# Mutating a minibinder against a DUF4397 domain

The target is a DUF4397 domain-containing protein from Eubacteriales, and the sequence used here may be just one domain of it.

Target sequence: MDFCNKFQSSINLPNPITQVASMSYDLYQSIQGNFFLGSTDELIFGNGTRAWAGLFNPFNSNVNFFVYSWEVANTGDSPIRAQIWFNSYPTGQPMRVLTVAPGNTALCPLPKPKVKFLQATNVTSEPEDGVKAFVRRAQANTTVGDVEFGKFIFAPGGSFLIDLSNPEAPNEPAKAIVSYTWFEEKINC

Starting binder, 86 residues: SHIRVSYDGLLWLSLENPNGERVRAFMDFDDDDDDDFDIEDIDMLVDFLERYGFEVTAEQDGNVLYITITDEDGKTDRIELRKRER

Backbone model:
């Protein structure tokens, strides 16, 4: 779909008025085309397997990224554990999350993130290295999450990952959807 | 050594040199819309790995990048990295 051509032909902007106003930094970054969001597929795990979803900053990205929010929707019938990891090296076969979008859809061309949103299922071990940051428990059929306001910051080579398991019902299937919002800033050296 | 490659030009690597040093990188070679791989990204990977004692060669053939990594003991790993289809 050529969304950009339709927007460009129809927009008339008012004359600027000089005012002093404050703006939240996340809104500022979204206006600049640097705010992004997405949700995983429904990740299937349990019965001896894990899943994970992570934001990964490529070594060659030249941006820092800032986690704005994260959510884990437990779509299954038993409790799950969501372990947050900073700068870890996950196992399993990563796949791209396809539902990634910019917050600012008024730009042409649409902004694309440098950070990669990846997911994996059928994983048999925890991520290696990095920092086990914190953990959350999600009850059956609930959503847990927080707004971090960009406080979790990752340079090129860094990552923010949620590792999903079901230790309270280890012989049961489990499923969840992970959603992230984040913004990126170009590194000026 | 452990190397993961996606079809989308993403390169995950975790290597151990003979000295036991673990070297890890995640790189995105699919950050533009053309078929060519950015020479600066290839040079960055080569320079990075050479600091840890690896010899690295890279050849591009169409939308595929062939990377060969050899450690100080002569052990060789080969990678085929393909850009995402447009």
């Amino acid at each position: 779909m050529d969304f950009c051509n339709k927007f460009q032909s129809s927009i008339n902007l008012p004359n600027p008025i000089t005012q002093v106003a404050s703006m939240s930094y996340d809104l500022y970054q979204s206006i600049q085309g640097n705010f992004f969001l997405g949700s995983t597929d429904e990740l299937i795990f349990g019965n001896g397997t894990r899943a994970w979803a992570g934001l990964f900053n490529p070594f060659n990205s030249n941006v820092n990224f800032f986690v704005y929010s994260w959510e884990v929707a437990n779509t299954g019938d038993s409790p799950i554990r969501a372990q947050i990891w900073f700068n870890s090296y996950p196992t399993g076969q990563p796949m791209r999350v396809l539902t990634v979008a910019p917050g600012n859809t008024a730009l042409c061309p649409l902004p694309k993130p440098k950070v990669k949103f990846l997911q994996a299922t059928n994983v048999t071990s925890e991520p290696e290295d990095g920092v086990k940051a914190f953990v959350r428990r999600a009850q059956a059929n609930t959503t847990v999450g927080d707004v971090e306001f960009g406080k979790f910051i990752f340079a090129p080579g860094g990552s923010f990952l949620i590792d999903l398991s079901n230790p309270e019902a280890p012989n049961e299937p489990a499923k969840a959807i992970v959603s992230y919002t984040w913004f990126e800033e170009k590194i000026n050296c | 050594s452990h190397i993961r490659v996606s079809y989308d030009g993403l390169l995950w690597l975790s290597l151990e040199n003979p000295n036991g040093e673990r070297v890890r990188a995640f790189m995105d070679f699919d950050d533009d819309d053309d078929d060519d791989f950015d020479i600066e990204d290839i040079d960055m990977l080569v320079d990075f790995l050479e600091r840890y004692g690896f010899e690295v060669t890279a050849e591009q053939d169409g939308n595929v990048l062939y990377i060969t990594i050899t450690d100080e003991d002569g052990k060789t790993d080969r990678i085929e990295l393909r850009k995402r289809e447009r």

The site on the target combines strand residues, including Phe56, Lys116 and Leu118, with loops carrying Pro58, Phe59, Asn60, Tyr89 and Pro94. Arg96, Lys112 and Lys114 add positive charge, while Glu128 and Asp129 are acidic. The starting binder meets this surface with three strands, nearby loops and its first helix.

All structures here are computed, and every verdict on binding is a prediction from the modeled interface, not a measurement. Each step mutates the running best and is compared with it.

## Step 1: V5Q

V5Q leaves predicted affinity about the same. Neither valine nor glutamine at this binder loop position touches the target steadily, so the added amide has no evident partner. The starting design remains the running best.

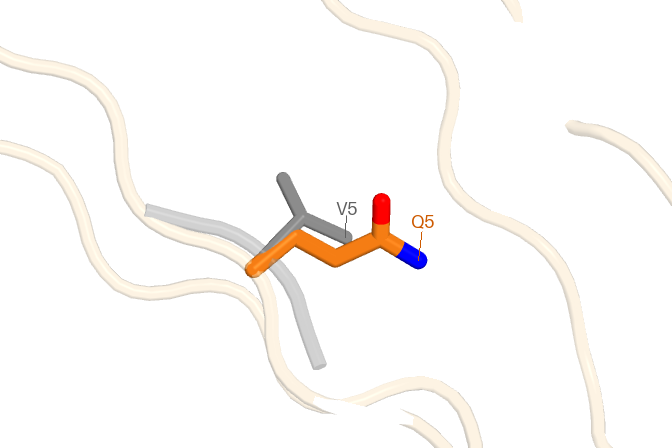
V5Q, with no target residue close enough to draw; close-ups show the old side chain in gray, the new one in orange and target residues in blue. In every panel, a dashed line is a polar contact in that particular model; the text counts only contacts that most of the models share.

## Step 2: F26V

With F26V, the design comes out behind in the prediction. Phe26, on the binder's third strand, lies against the target's Phe56, Asn57, Pro58, Lys116 and Leu118. Valine keeps the backbone hydrogen bond to target Phe59 but packs only against Pro58. It is probably too short to cover this largely nonpolar patch, and phenylalanine stays.

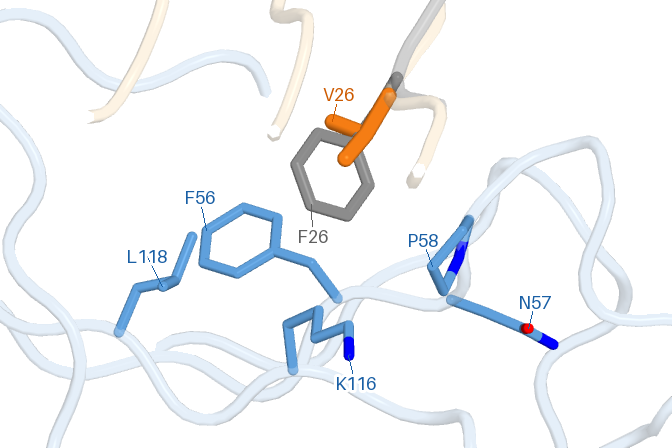
F26V with target Phe56, Asn57, Pro58, Lys116 and Leu118.

## Step 3: F26L and D31Q

Together, F26L and D31Q come out ahead in the prediction. Binder Leu26 covers less than phenylalanine, but reaches both Phe56 and Pro58 on the target and retains the backbone bond to Phe59. In a binder loop, Asp31 gives up its salt bridge with target Lys114, and Gln31 hydrogen-bonds to that lysine and to the backbone of Asn60. Either mutation could account for the gain, and both enter the running best.

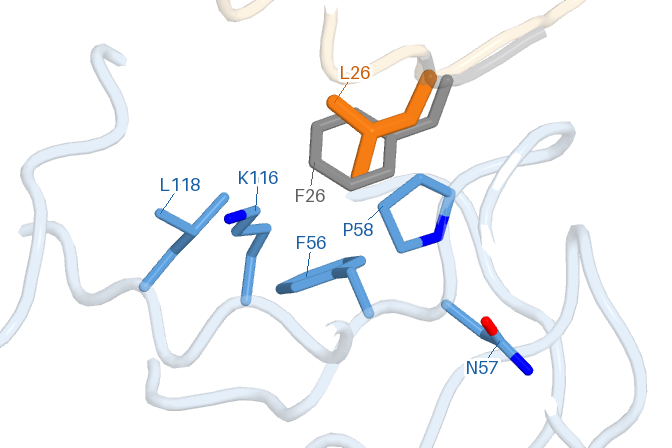
F26L with target Phe56, Asn57, Pro58, Lys116 and Leu118.

## Step 4: M44L

M44L makes no appreciable difference to predicted affinity. In the running best, Met44 on the binder's first helix rests against target Asn60, and leucine reaches Phe59 as well. The two side chains are similarly sized and hydrophobic, which may make them interchangeable here. Methionine is retained.

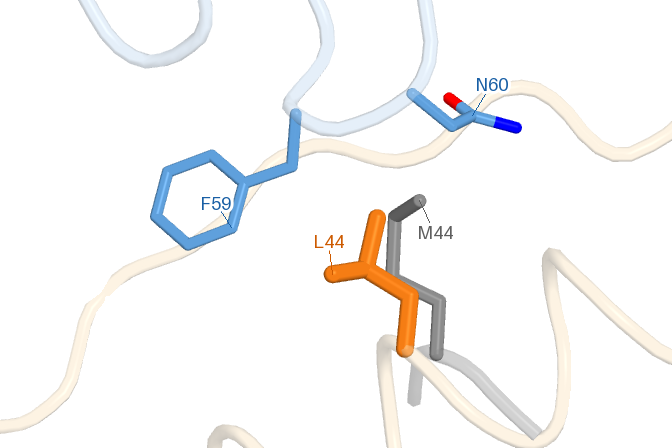
M44L with target Phe59 and Asn60.

## Step 5: L26Y

Predicted affinity is far lower with L26Y. The binder's tyrosine still contacts target Phe56 and preserves the backbone bond to Phe59, but loses Pro58. Ring size alone is an unlikely explanation, since phenylalanine reaches both Phe56 and Pro58. More plausibly, the hydroxyl is hard to accommodate and displaces the ring. Leu26 stays.

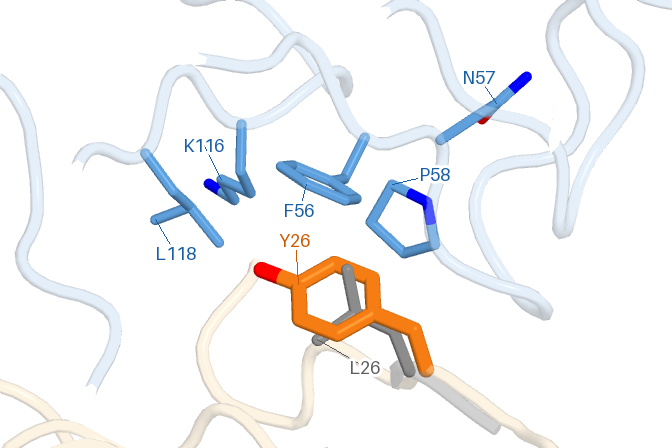
L26Y with target Phe56, Asn57, Pro58, Lys116 and Leu118.

## Step 6: L10D and L13Y

The pairing of L10D and L13Y, both on the binder's second strand, falls behind in the prediction. Leu10 packs against the target's Lys116 and Leu118; aspartate forms a salt bridge with the lysine but lets go of Leu118. Position 13 only grazes target Tyr89 with either side chain, and binder Leu26 loses target Phe56. Replacing nonpolar packing with a charge may be the cost, although the mutations are not tested separately. Neither is kept.

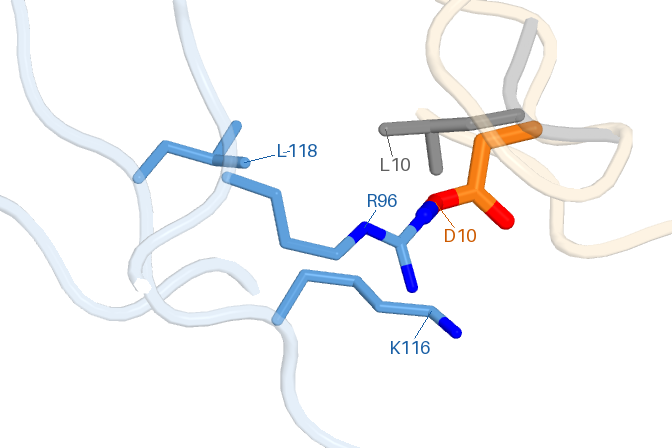
L10D with target Arg96, Lys116 and Leu118.

## Step 7: D28K

D28K puts the design far behind in the prediction. Asp28, on the binder's third strand, forms a salt bridge with target Lys116. Lysine preserves the packing against Pro58 and Lys116 and the backbone bond to Asn60, but loses the bridge and brings positive charge near target Arg96. The salt bridge from binder Asp33 to target Lys112 also disappears. Charge reversal beside such a basic surface is the likely cause, and Asp28 stays.

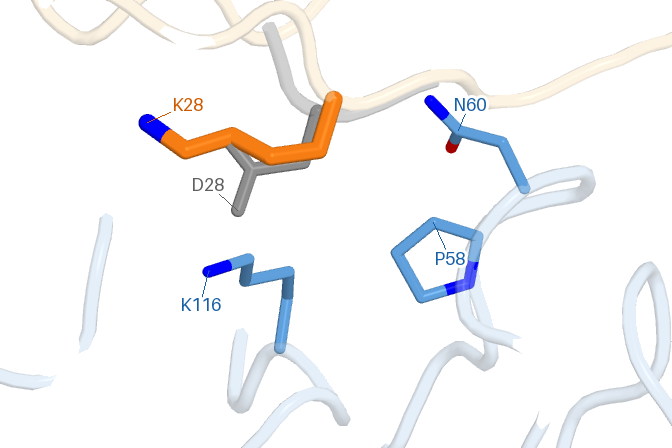
D28K with target Pro58, Asn60 and Lys116.

## Step 8: R22M

After R22M, predicted affinity is essentially unchanged. Arg22 on the binder's third strand pairs with target Glu128, whereas methionine finds no lasting contact. This salt bridge seems dispensable, perhaps because neighboring binder Arg24 also engages the acidic loop. The running best keeps its arginine.

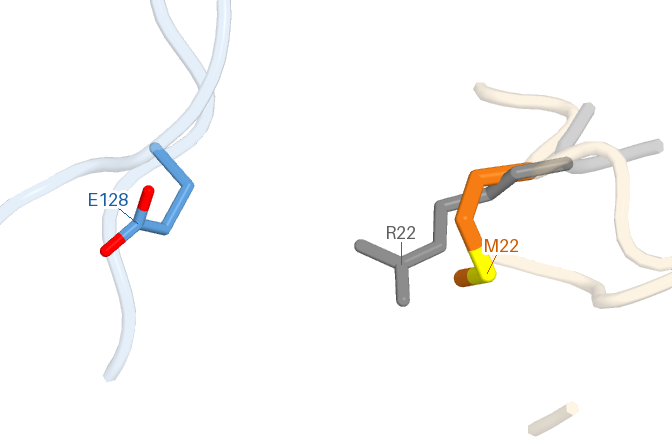
R22M with target Glu128.

## Step 9: I3H

I3H comes out level in the prediction. Neither residue at this position on the binder's first strand holds a contact with the target. Nearby, binder Trp12 trades target Pro94 for Met95, to no apparent effect. The mutation is not carried forward.

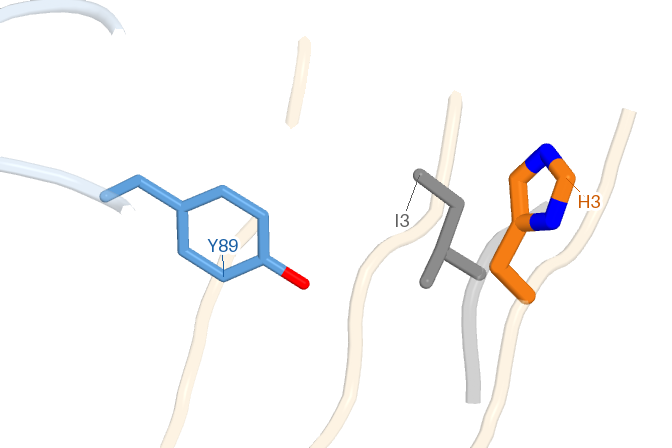
I3H with target Tyr89.

## Step 10: D41S and I42V

Combining D41S and I42V in the binder's first helix leaves predicted affinity much as it was. Ser41 packs against target Asn60 and hydrogen-bonds to it just as aspartate does, suggesting that this contact needs no charge. Position 42 makes no stable target contact before or after. Both mutations are set aside.

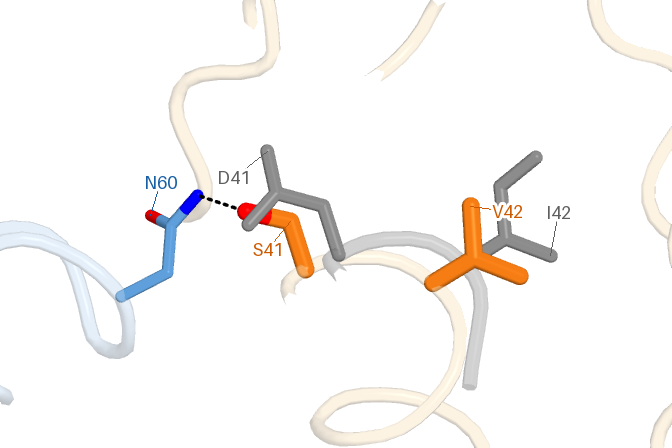
D41S and I42V with target Asn60.

## Step 11: A25L

Predicted affinity is higher with A25L. Ala25 on the binder's third strand already touches target Phe59, and leucine offers the same ring more nonpolar surface. Binder Met44 also regains contact with Phe59, so fuller burial of the ring is a reasonable explanation. A25L joins the running best.

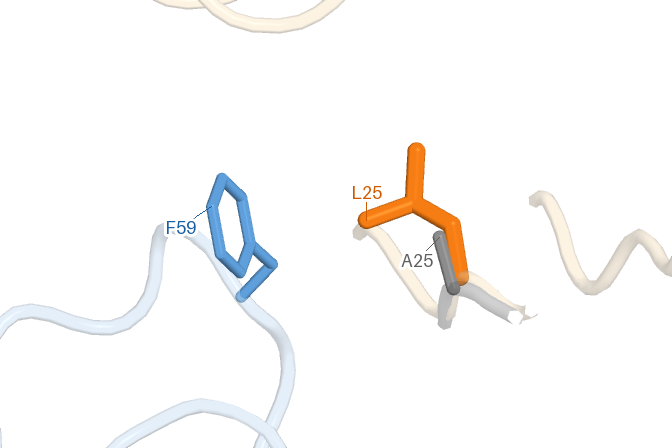
A25L with target Phe59.

## Step 12: R4L

R4L neither gains nor loses ground in the prediction. Arg4, on the binder's first strand, packs against target Tyr89 and hydrogen-bonds to it and to the backbone of Pro90 and Gly92. Leucine keeps none of this, and the contacts do not explain why the loss is tolerated. The running best is unchanged.

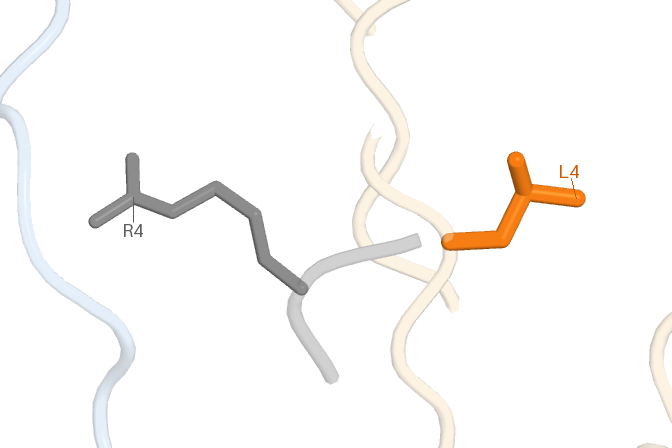
R4L, with the old binder laid onto the new pose and no target residue close enough to draw.

## Step 13: S6P

The design carrying S6P comes out ahead in the prediction. Ser6, in a binder loop, has no steady partner, while proline packs against target Pro94, taking over from binder Val5. Binder Leu10 also picks up target Leu118 again. Proline may help both by supplying a nonpolar ring and by restricting the loop's flexibility. This becomes the running best.

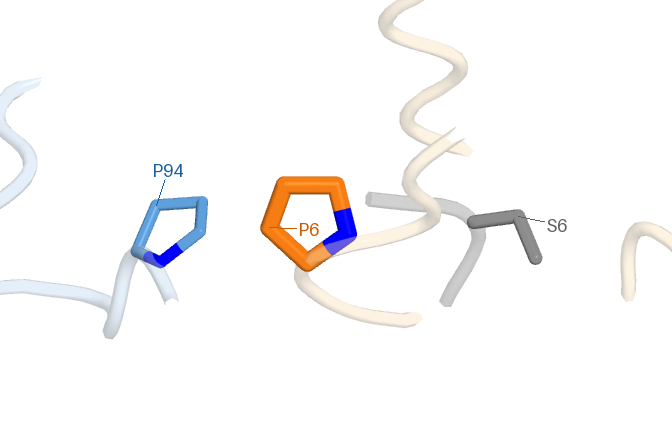
S6P with target Pro94, the old binder laid onto the new pose.

## Step 14: H2D and M44L

With H2D and M44L together, predicted affinity holds steady. On the binder's first strand, His2 only brushes target Tyr89, whereas aspartate hydrogen-bonds to it. In the helix, Leu44 contacts the target's Phe59 and Asn60 just as methionine does. M44L is also neutral in step 4, so the new hydrogen bond seems to add little. Neither mutation is adopted.

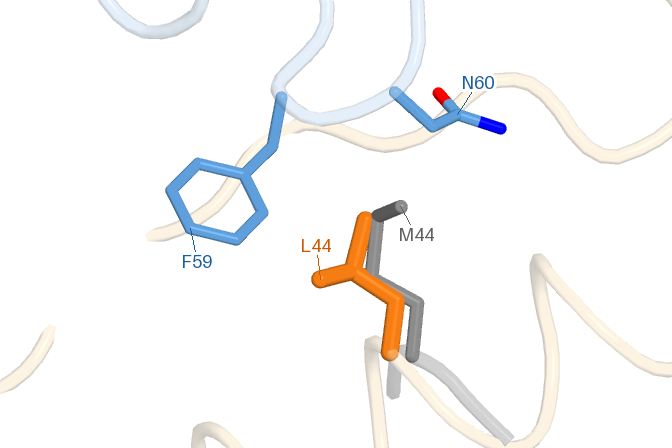
M44L with target Phe59 and Asn60.

## Step 15: R22M and R24H

R22M combined with R24H gives lower predicted affinity. Both lie on the binder's third strand. Met22 loses the salt bridge that Arg22 now makes with target Asp129. His24 still packs against target Tyr89, but replaces salt bridges to Glu128 and Asp129 with a hydrogen bond to Asp129. Binder Arg4 loses its hydrogen bonds too.

Since R22M alone is neutral on an earlier design, the penalty probably reflects losing Arg24, or leaving the acidic loop with neither arginine. Both arginines stay.

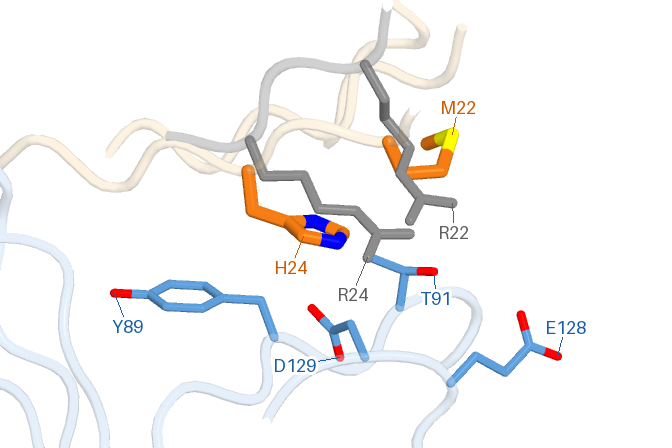
R24H and R22M with target Tyr89, Thr91, Glu128 and Asp129.

## Step 16: Y7E

Y7E ends up about even in the prediction. In the binder loop, Tyr7 lies against the target's Arg96 and Leu118; glutamate instead touches Val97 and forms a salt bridge with Lys116. Binder Pro6 shifts from target Pro94 to Leu118. The gains and losses may simply offset each other, and Tyr7 is retained.

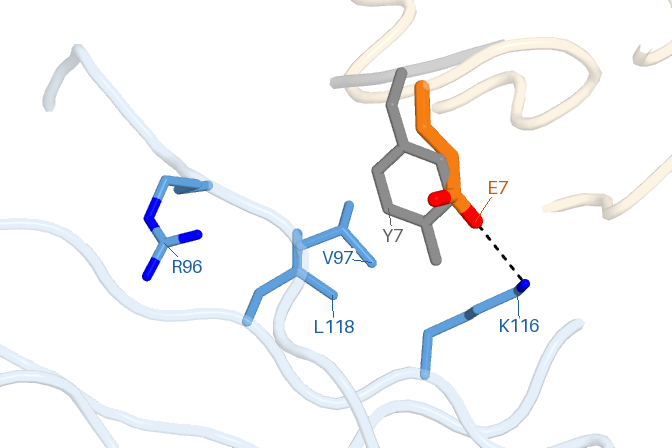
Y7E with target Arg96, Val97, Lys116 and Leu118.

## The final design: S6P, A25L, F26L and D31Q

The best design overall is the one from step 13. It comes out far ahead of the start in the prediction, and its interface is modeled with confidence.

Final sequence: SHIRVPYDGLLWLSLENPNGERVRLLMDFDQDDDDDFDIEDIDMLVDFLERYGFEVTAEQDGNVLYITITDEDGKTDRIELRKRER

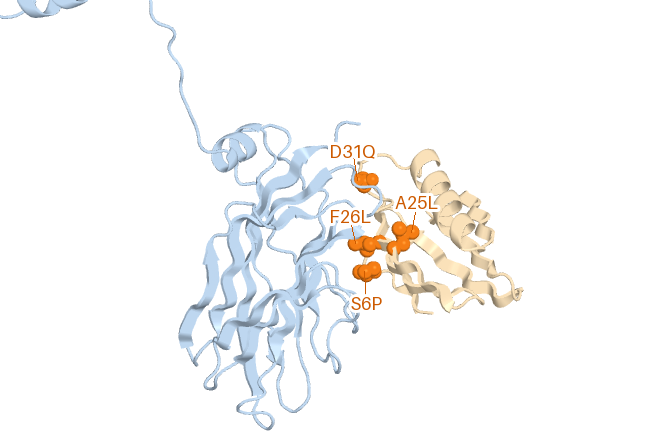
The whole final complex, with the target in pale blue, the binder in pale orange and side chains that differ from the start as orange spheres.

## What this target wants from a binder

The predictions favor nonpolar packing centered on the binder's third strand. Position 26 appears to need a hydrophobic side chain that reaches the target's Phe56 and Pro58: leucine and phenylalanine do, while valine and especially tyrosine fare worse. Leucine is preferred to alanine at position 25, against target Phe59, and proline to serine at position 6, against target Pro94. Binder Trp12 and Phe48 also pack against the target's aromatic residues, but are never varied.

The models also favor complementary charges, with binder Asp28 facing target Lys116 and Arg24 facing Glu128 and Asp129. Gln31 reaches the target's Asn60 backbone, though its benefit cannot be separated from that of Leu26. The predictions argue against lysine at position 28, against removing both Arg22 and Arg24 and, more tentatively, against aspartate in place of Leu10.

Binder positions 2, 3, 4, 5, 7, 41, 42 and 44 tolerate the substitutions tried. A new hydrogen bond or salt bridge is not enough by itself to raise predicted affinity; the gains traceable to a single mutation both come with added nonpolar surface against a target ring.